A single histidine, set in a helix of a NUDIX domain-containing protein from Actinomycetes, lay at the heart of this binding site. That protein was the target, and its partner was a 92-residue minibinder. Everything I say about structures and binding was computed, and none of it was measured.

The target: MSRVVPGHPATSAGLIRDTGGRVLVVRSRGDRWWHLPGGVVEQNETPAAACHREVSEELGLALAVGPLLVVAWKAARTIGRRARFAFVFDLGVHSAELFADHVMPQRRELGAWQWATPRDAVSLLHRHVAQRLCAALRSSQGAVYLEQT

The starting binder: GRLTPEEEEREARKAYREVMKKKKQFEKRQRARLKNILREAKSGEISPEEKQKRLKRLVESVAFFIQLQINELKQQGFSDEFIAKLISEAFK

In silico complex, binder last:
């Protein structure tokens, strides 16, 4: 009998900024909170590949995936959930006007997207996502590691 | 994994067709945007300065679109040499 090696789910998100320092946030239909564009890392998929895929699915854009900015370990808070890793990659700085000209949302469930200043983004995002965003914005020499409860 | 020559050729043709499909859609959008810019400038809805700004953005949009295609092809695992040849052929 072989034993199952423990696995942890992972998510991957992208930090997309405009030239004015705003960050791109998205919201699914029916969600209360905004999010960074991204989603679950699938089986046999790297976190970088997941970031690219999710942004392409959500926004219709094939953005280059740059360096890793944040790795966060997020504790399980309830029975039946697992602790998970959350990755944030830098997807660069873009003209907001050019970006908007090329956005083609591919998912029916995506309800909205917007540019938000870092200050506004913090109030739109769930606190754990906001913490990862702030860490990503302050990253200067390698990825920031966080543990979130 | 390594593809056979036949598999590589099939994937190359598929990639080219997808780029050309997206290019066609992009060109249609660019033509519509140009038409609107010219109409609004003629009617006086936008200033000559605003007209010039918008025309410049149309030009910048081409480079942005090409970069998106390059990024997608890289993500699919194509080499830089192949991508350069494909893009050169697609965009002359």
């Amino acid at each position: 009998m072989s034993r199952v090696v423990p696995g942890h789910p992972a998510t991957s998100a992208g930090l997309i900024r405009d030239t004015g320092g705003r960050v791109l946030v998205v919201r699914s239909r029916g969600d209360r909170w905004w999010h960074l564009p991204g989603g679950v890392v699938e089986q046999n998929e790297t976190p970088a590949a997941a970031c690219h895929r999710e942004v392409s699915e959500e926004l219709g854009l094939a953005l280059a995936v740059g360096p890793l900015l944040v790795v966060a370990w997020k504790a399980a808070r309830t029975i039946g959930r697992r602790a998970r890793f959350a990755f944030v990659f830098d997807l660069g700085v873009h003209s907001a006007e050019l970006f908007a000209d090329h956005v083609m949302p591919q998912r029916r469930e995506l309800g909205a997207w917007q540019w938000a200043t870092p200050r506004d983004a913090v109030s739109l995002l769930h606190r754990h996502v906001a913490q990862r965003l702030c860490a990503a914005l302050r990253s200067s020499q390698g990825a920031v590691y966080l543990e979130q409860t | 994994g390594r593809l056979t020559p036949e598999e590589e050729e099939r994937e190359a043709r598929k990639a080219y067709r997808e780029v050309m499909k997206k290019k066609k859609q992009f060109e249609k959008r660019q033509r519509a945007r140009l038409k609107n810019i010219l109409r609004e400038a003629k009617s006086g809805e936008i200033s000559p300065e605003e007209k010039q700004k918008r025309l410049k953005r149309l030009v910048e949009s081409v480079a942005f679109f090409i970069q998106l295609q390059i990024n997608e092809l890289k993500q699919q695992g194509f080499s830089d040499e192949f991508i350069a040849k494909l893009i050169s052929e697609a965009f002359k």

That histidine was the target's His102, surrounded by Phe26 from the binder's first helix and Ser61, Phe64, Phe65 and Leu68 from its second. Nearby, binder Arg33 and Arg57 met target Asp101, while binder Asn71 lay along a target loop, Ala62 to Ala64. Each design changed the best binder so far, the incumbent, and was compared with it.

With phenylalanine 26 to methionine, the binder was expected to bind about as avidly as the incumbent. The ring had rested against target His102, which methionine only grazed, so that contact probably contributed little. Phenylalanine stayed.

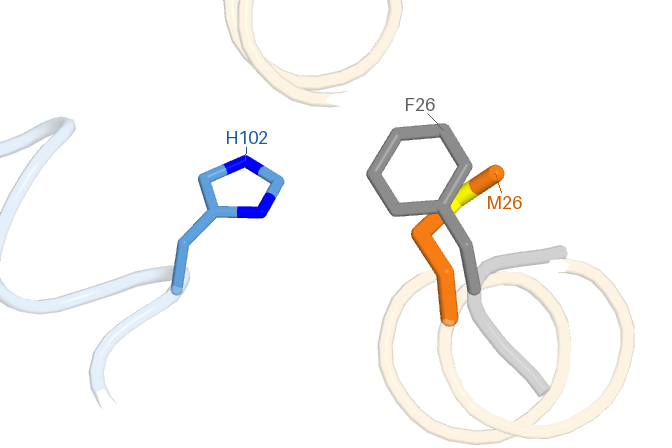
Phenylalanine 26 to methionine beside target His102, with the old side chain gray, the new one orange and the target blue. In every panel, a dashed line is a polar contact in that particular model; the text goes by what most predictions agree on, which may be fewer bonds.

Glutamine 75 to alanine, in the second helix, left predicted binding about the same and was not kept. Alanine still touched target His52, suggesting that glutamine's amide added little.

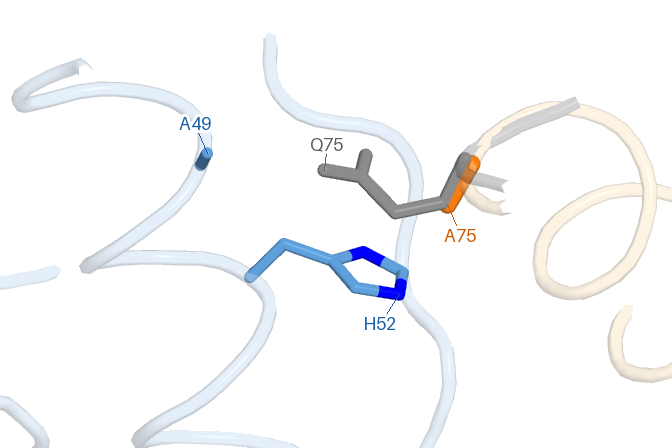
Glutamine 75 to alanine, with target Ala49 and His52.

Arginine 29 to valine, together with phenylalanine 64 to leucine, sent predicted affinity far down. Arg29 had brushed target Met104, and Phe64 had leaned on target His102. The new binder could not be placed reliably, and neither change can be blamed alone.

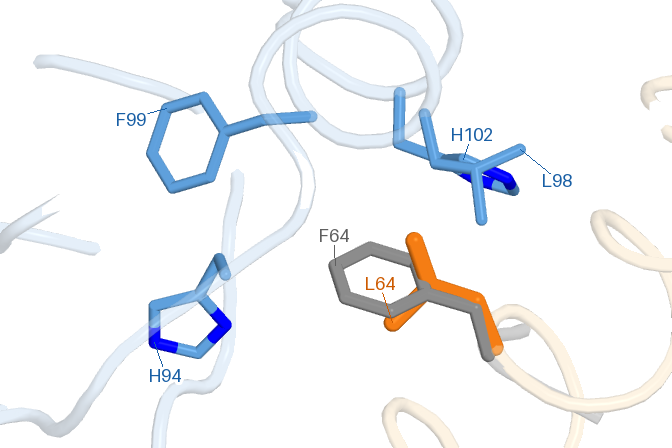
Phenylalanine 64 to leucine, with target His94, Leu98, Phe99 and His102.

The modelled effect of phenylalanine 64 to tyrosine was favorable. Tyrosine kept the contact with target His102, nestled against Leu98 and Phe99, and hydrogen-bonded to His94. Its hydroxyl plausibly anchored a ring already suited to these aromatic and greasy neighbors. This design became the incumbent.

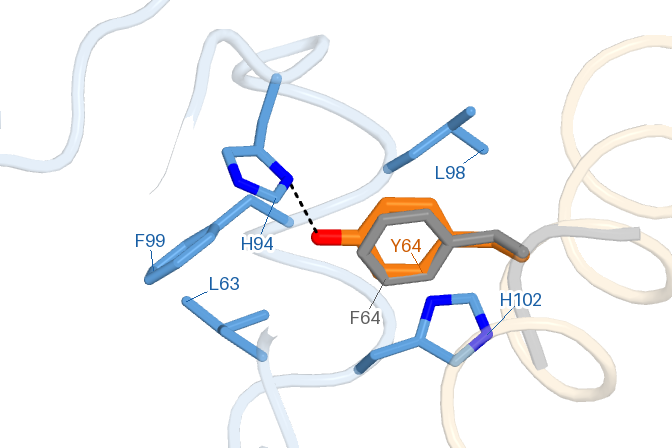
Phenylalanine 64 to tyrosine, with target His94, Leu98, Phe99 and His102.

Leucine 68 to threonine weakened predicted binding. Leucine had reached target His102, whereas threonine only skimmed the target's Leu61 and Ala62, and binder Tyr64 lost touch with target Phe99. Threonine was probably too short to fill this space.

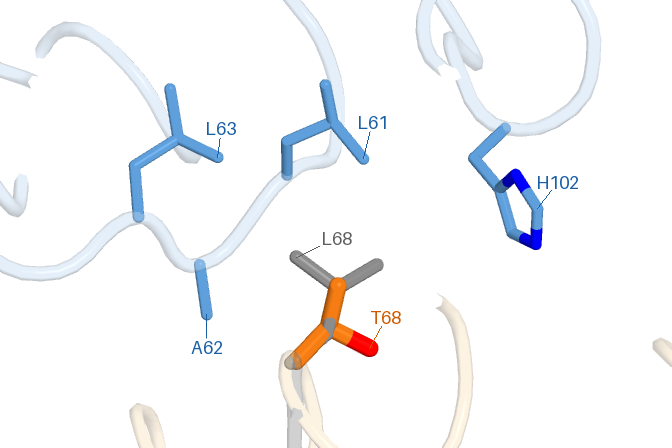
Leucine 68 to threonine, with target Leu61, Ala62 and His102.

Serine 61 to phenylalanine looked, in the prediction, like a far worse binder than the incumbent. A backbone hydrogen bond with target His102 gave way to packing against Glu97, Leu98 and Asp101. Around that aspartate, binder Arg29 and Arg33 gained salt bridges, but Arg57 lost its own, and Arg33 lost its hydrogen bond to the target backbone. I would infer that the bulky ring disturbed a close fit, at a cost the new contacts could not repay.

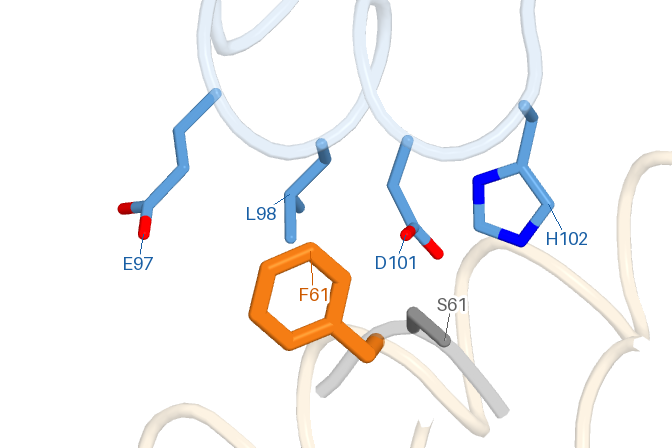
Serine 61 to phenylalanine, with target Glu97, Leu98, Asp101 and His102.

With arginine 57 to tyrosine and tyrosine 64 to histidine, the binder was expected to bind far less avidly. This removed both the positive charge paired with target Asp101 and the hydroxyl that reached toward target His94. Either could have mattered, and no dependable model of the complex emerged.

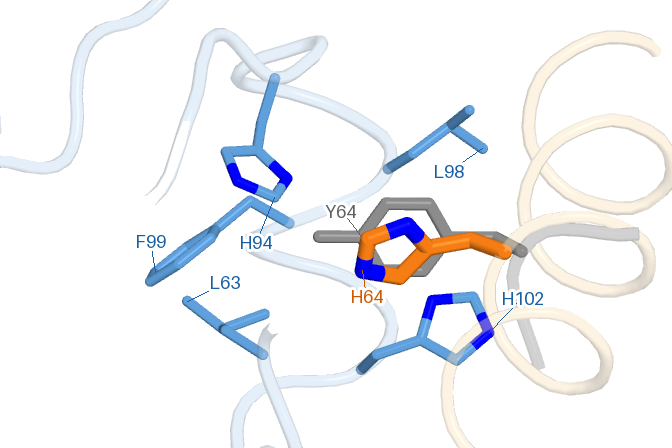
Tyrosine 64 to histidine, laid onto the earlier design's pose, with target His94, Leu98, Phe99 and His102.

Phenylalanine 65 to serine brought a decline in computed binding. The ring had pressed against target His102, which serine hardly reached. Binder Arg33 also let go of target Asp101, and binder Tyr64 of target Phe99, so the ring may have helped seat its neighbors.

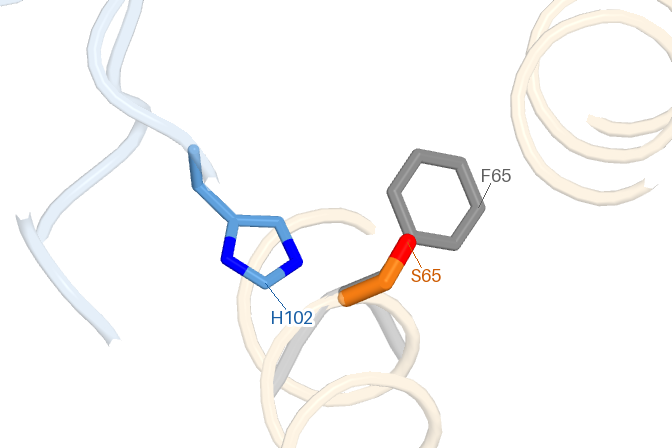
Phenylalanine 65 to serine, with target His102.

Serine 61 to glycine, together with glutamine 75 to phenylalanine, sent predicted affinity up. Glycine preserved the backbone hydrogen bond with target His102, while phenylalanine kept the contact with target His52 and added Ala49. Less bulk at one position or broader packing at the other could have helped, and this design did not separate them. Both changes entered the incumbent.

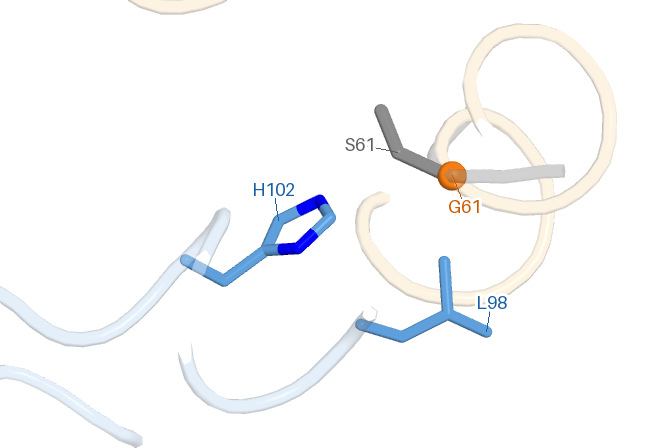
Serine 61 to glycine, with target Leu98 and His102.

The modelled effect of arginine 57 to histidine with tyrosine 64 to asparagine was severely detrimental. The binder's placement was uncertain, so I can only reason from chemistry. Histidine, short and mostly neutral, seemed a poor salt-bridge partner for target Asp101, and asparagine had no ring to lay against target Leu98, Phe99 and His102.

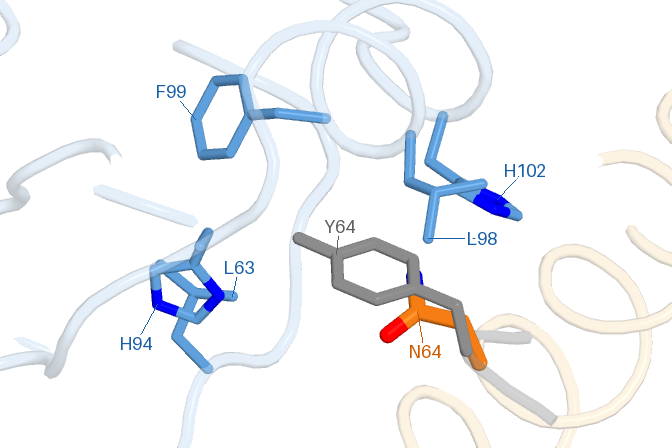
Tyrosine 64 to asparagine, with target His94, Leu98, Phe99 and His102.

Leucine 68 to glutamine roughly preserved predicted binding. Leucine had touched target Leu61 and His102; glutamine instead lay against target Ala62 and hydrogen-bonded to its backbone. Meanwhile, binder Phe65 lost its packing with target His102, and binder Asn71 with target Ala62. Gains and losses apparently balanced, and leucine stayed.

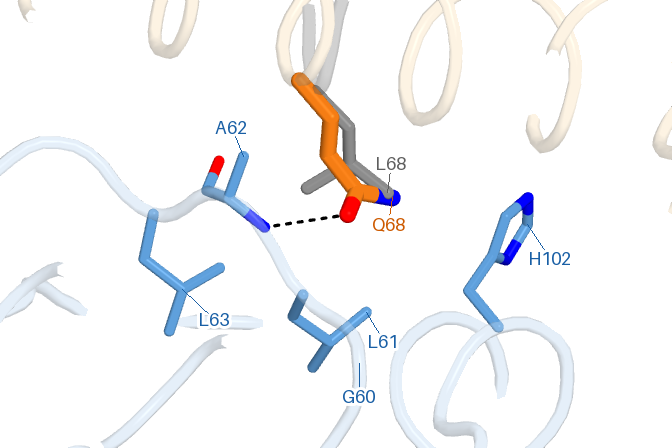
Leucine 68 to glutamine, with target Leu61, Ala62 and His102.

Asparagine 71 to methionine looked far worse than the incumbent in computed binding. Asparagine had hydrogen-bonded to the backbone of target Ala62 and fitted along Ala62, Leu63 and Ala64. Methionine retained only Ala64. Elsewhere, binder Gly61 lost its bond with target His102, binder Phe75 traded target Ala49 for Val65, and binder Glu72 met target Ala62. The loop's exposed backbone seemed to need a polar partner to hold the helix in place.

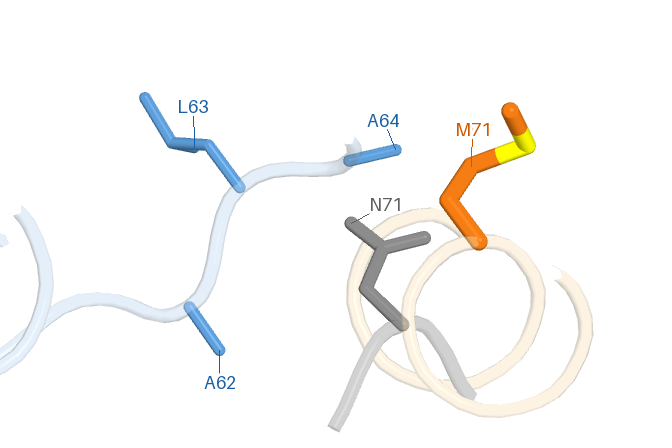
Asparagine 71 to methionine, with target Ala62, Leu63 and Ala64.

With arginine 13 to glycine, the binder was expected to bind more avidly than the incumbent. Neither residue at this first-helix position made lasting contact with the target, so the contacts did not explain the gain. The change was carried forward.

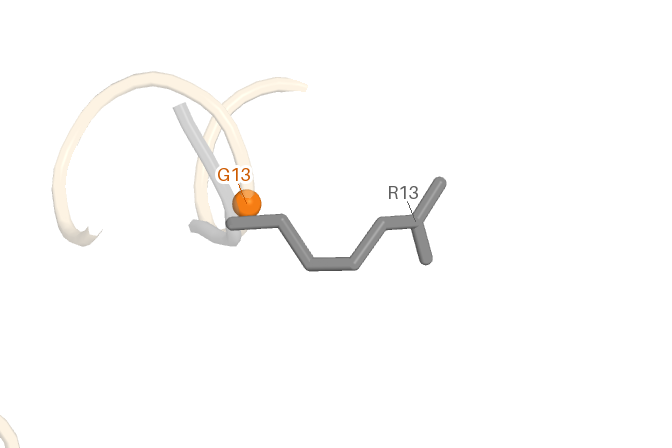
Arginine 13 to glycine, with no target residue close enough to draw.

Arginine 29 to aspartate, combined with glycine 61 to glutamine, brought a steep decline in predicted binding. Position 29 lost its faint touch on target Met104. Glutamine replaced glycine's backbone hydrogen bond with bonds to target Asp101 and His102, and lay against Leu98 and Asp101, but binder Arg57 lost its salt bridge. Crowding would fit the earlier phenylalanine result at 61, although a new negative charge near target Asp101 may also have hurt.

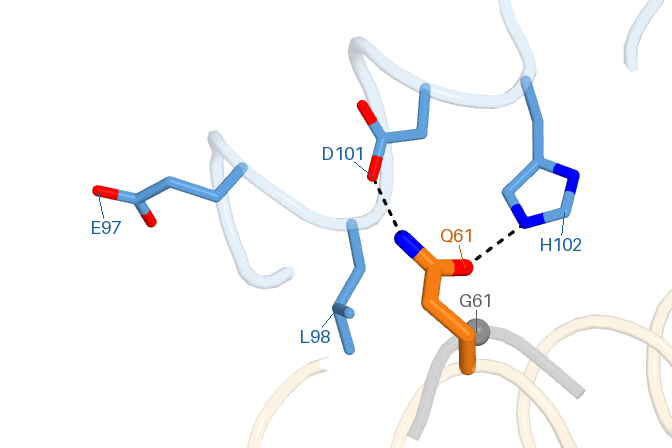
Glycine 61 to glutamine, with target Glu97, Leu98, Asp101 and His102.

Glutamate 40 to glutamine left predicted affinity essentially flat. This first-helix position had no persistent target contact with or without its charge, and the incumbent stood.

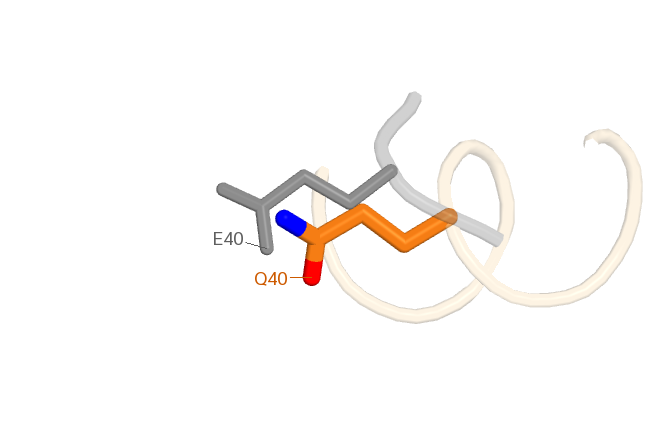
Glutamate 40 to glutamine, with no target residue near enough to show.

The computed effect of asparagine 71 to isoleucine was detrimental. Isoleucine still fitted along target Ala62, Leu63 and Ala64, but could not hydrogen-bond to their backbone. Because the packing survived, the missing bond was the likely cost.

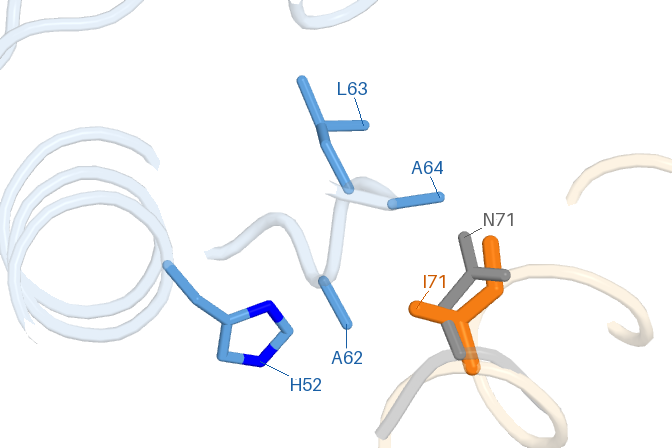
Asparagine 71 to isoleucine, with target His52, Ala62, Leu63 and Ala64.

Phenylalanine 75 to isoleucine weakened modelled binding. Isoleucine held on to target His52 but lost Ala49, and a new contact between binder Leu68 and target Ala62 did not compensate. Being hydrophobic was apparently not enough without the ring's reach.

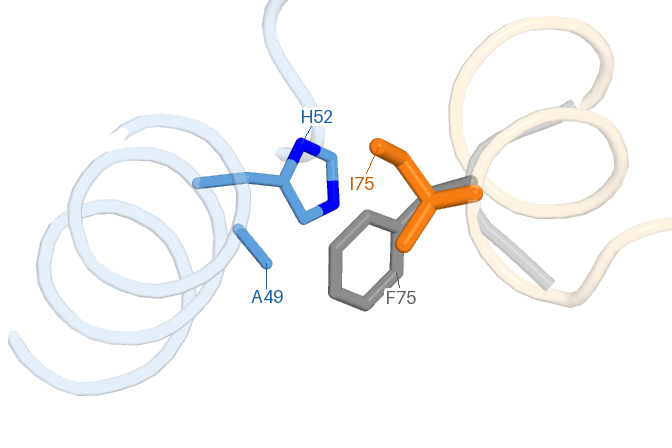
Phenylalanine 75 to isoleucine, with target Ala49 and His52.

Asparagine 71 to phenylalanine looked, by computation, like a far worse binder than the incumbent. The hydrogen bond vanished, and the ring touched only Ala64 of the target loop, while binder Glu72 met target Ala62. As with methionine, losing both the bond and the snug fit seemed costlier than losing the bond alone.

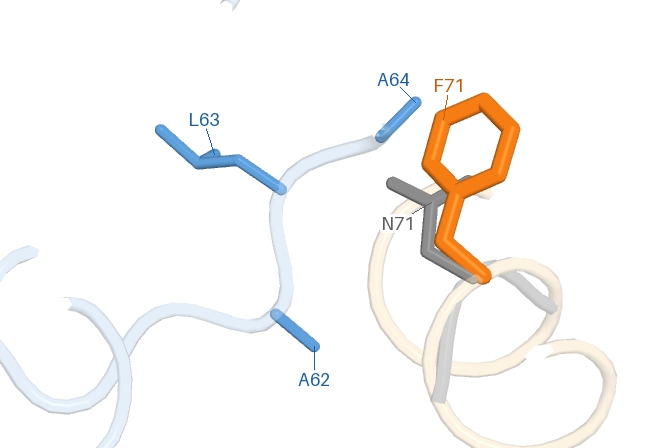
Asparagine 71 to phenylalanine, with target Ala62, Leu63 and Ala64.

The best design overall carried arginine 13 to glycine, serine 61 to glycine, phenylalanine 64 to tyrosine and glutamine 75 to phenylalanine. It was predicted to bind far better than the start, through a confidently modelled interface that also included a hydrogen bond from binder Glu72 to target His52.

Its sequence: GRLTPEEEEREAGKAYREVMKKKKQFEKRQRARLKNILREAKSGEISPEEKQKRLKRLVEGVAYFIQLQINELKFQGFSDEFIAKLISEAFK

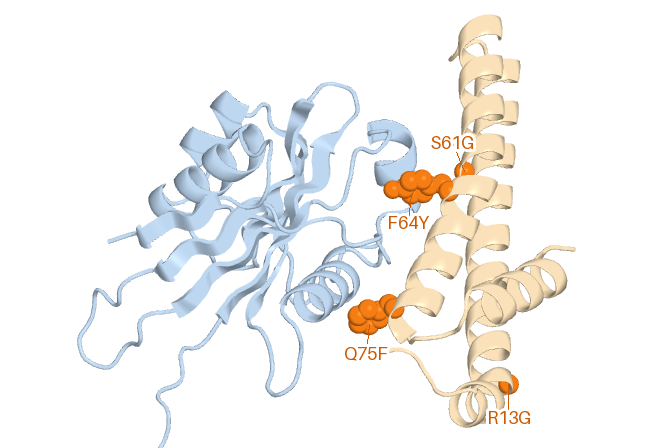
The whole final complex, with the target pale blue, the binder pale orange and side chains that differ from the start as orange spheres.

So what did this target want? The predictions favored an interface carried mainly by the binder's second helix. Around target His102, they preferred a tyrosine at binder position 64 that could also bond to target His94, a phenylalanine at 65, and a side chain with the reach of leucine or glutamine at 68. Position 61 did best kept small, as glycine or serine. Farther along, they favored asparagine at 71 to bond to the loop backbone, and phenylalanine at 75 to span target Ala49 and His52. Binder Arg57 seemed worth keeping opposite target Asp101, though it was never changed alone, and glycine at 13 helped for reasons the contacts did not show.

The predictions argued against bulk at 61, short polar replacements at 65 or 68, and hydrophobic replacements at 71. Every design that took both phenylalanine and tyrosine out of play at 64 was also predicted to bind far worse, though each carried a second change.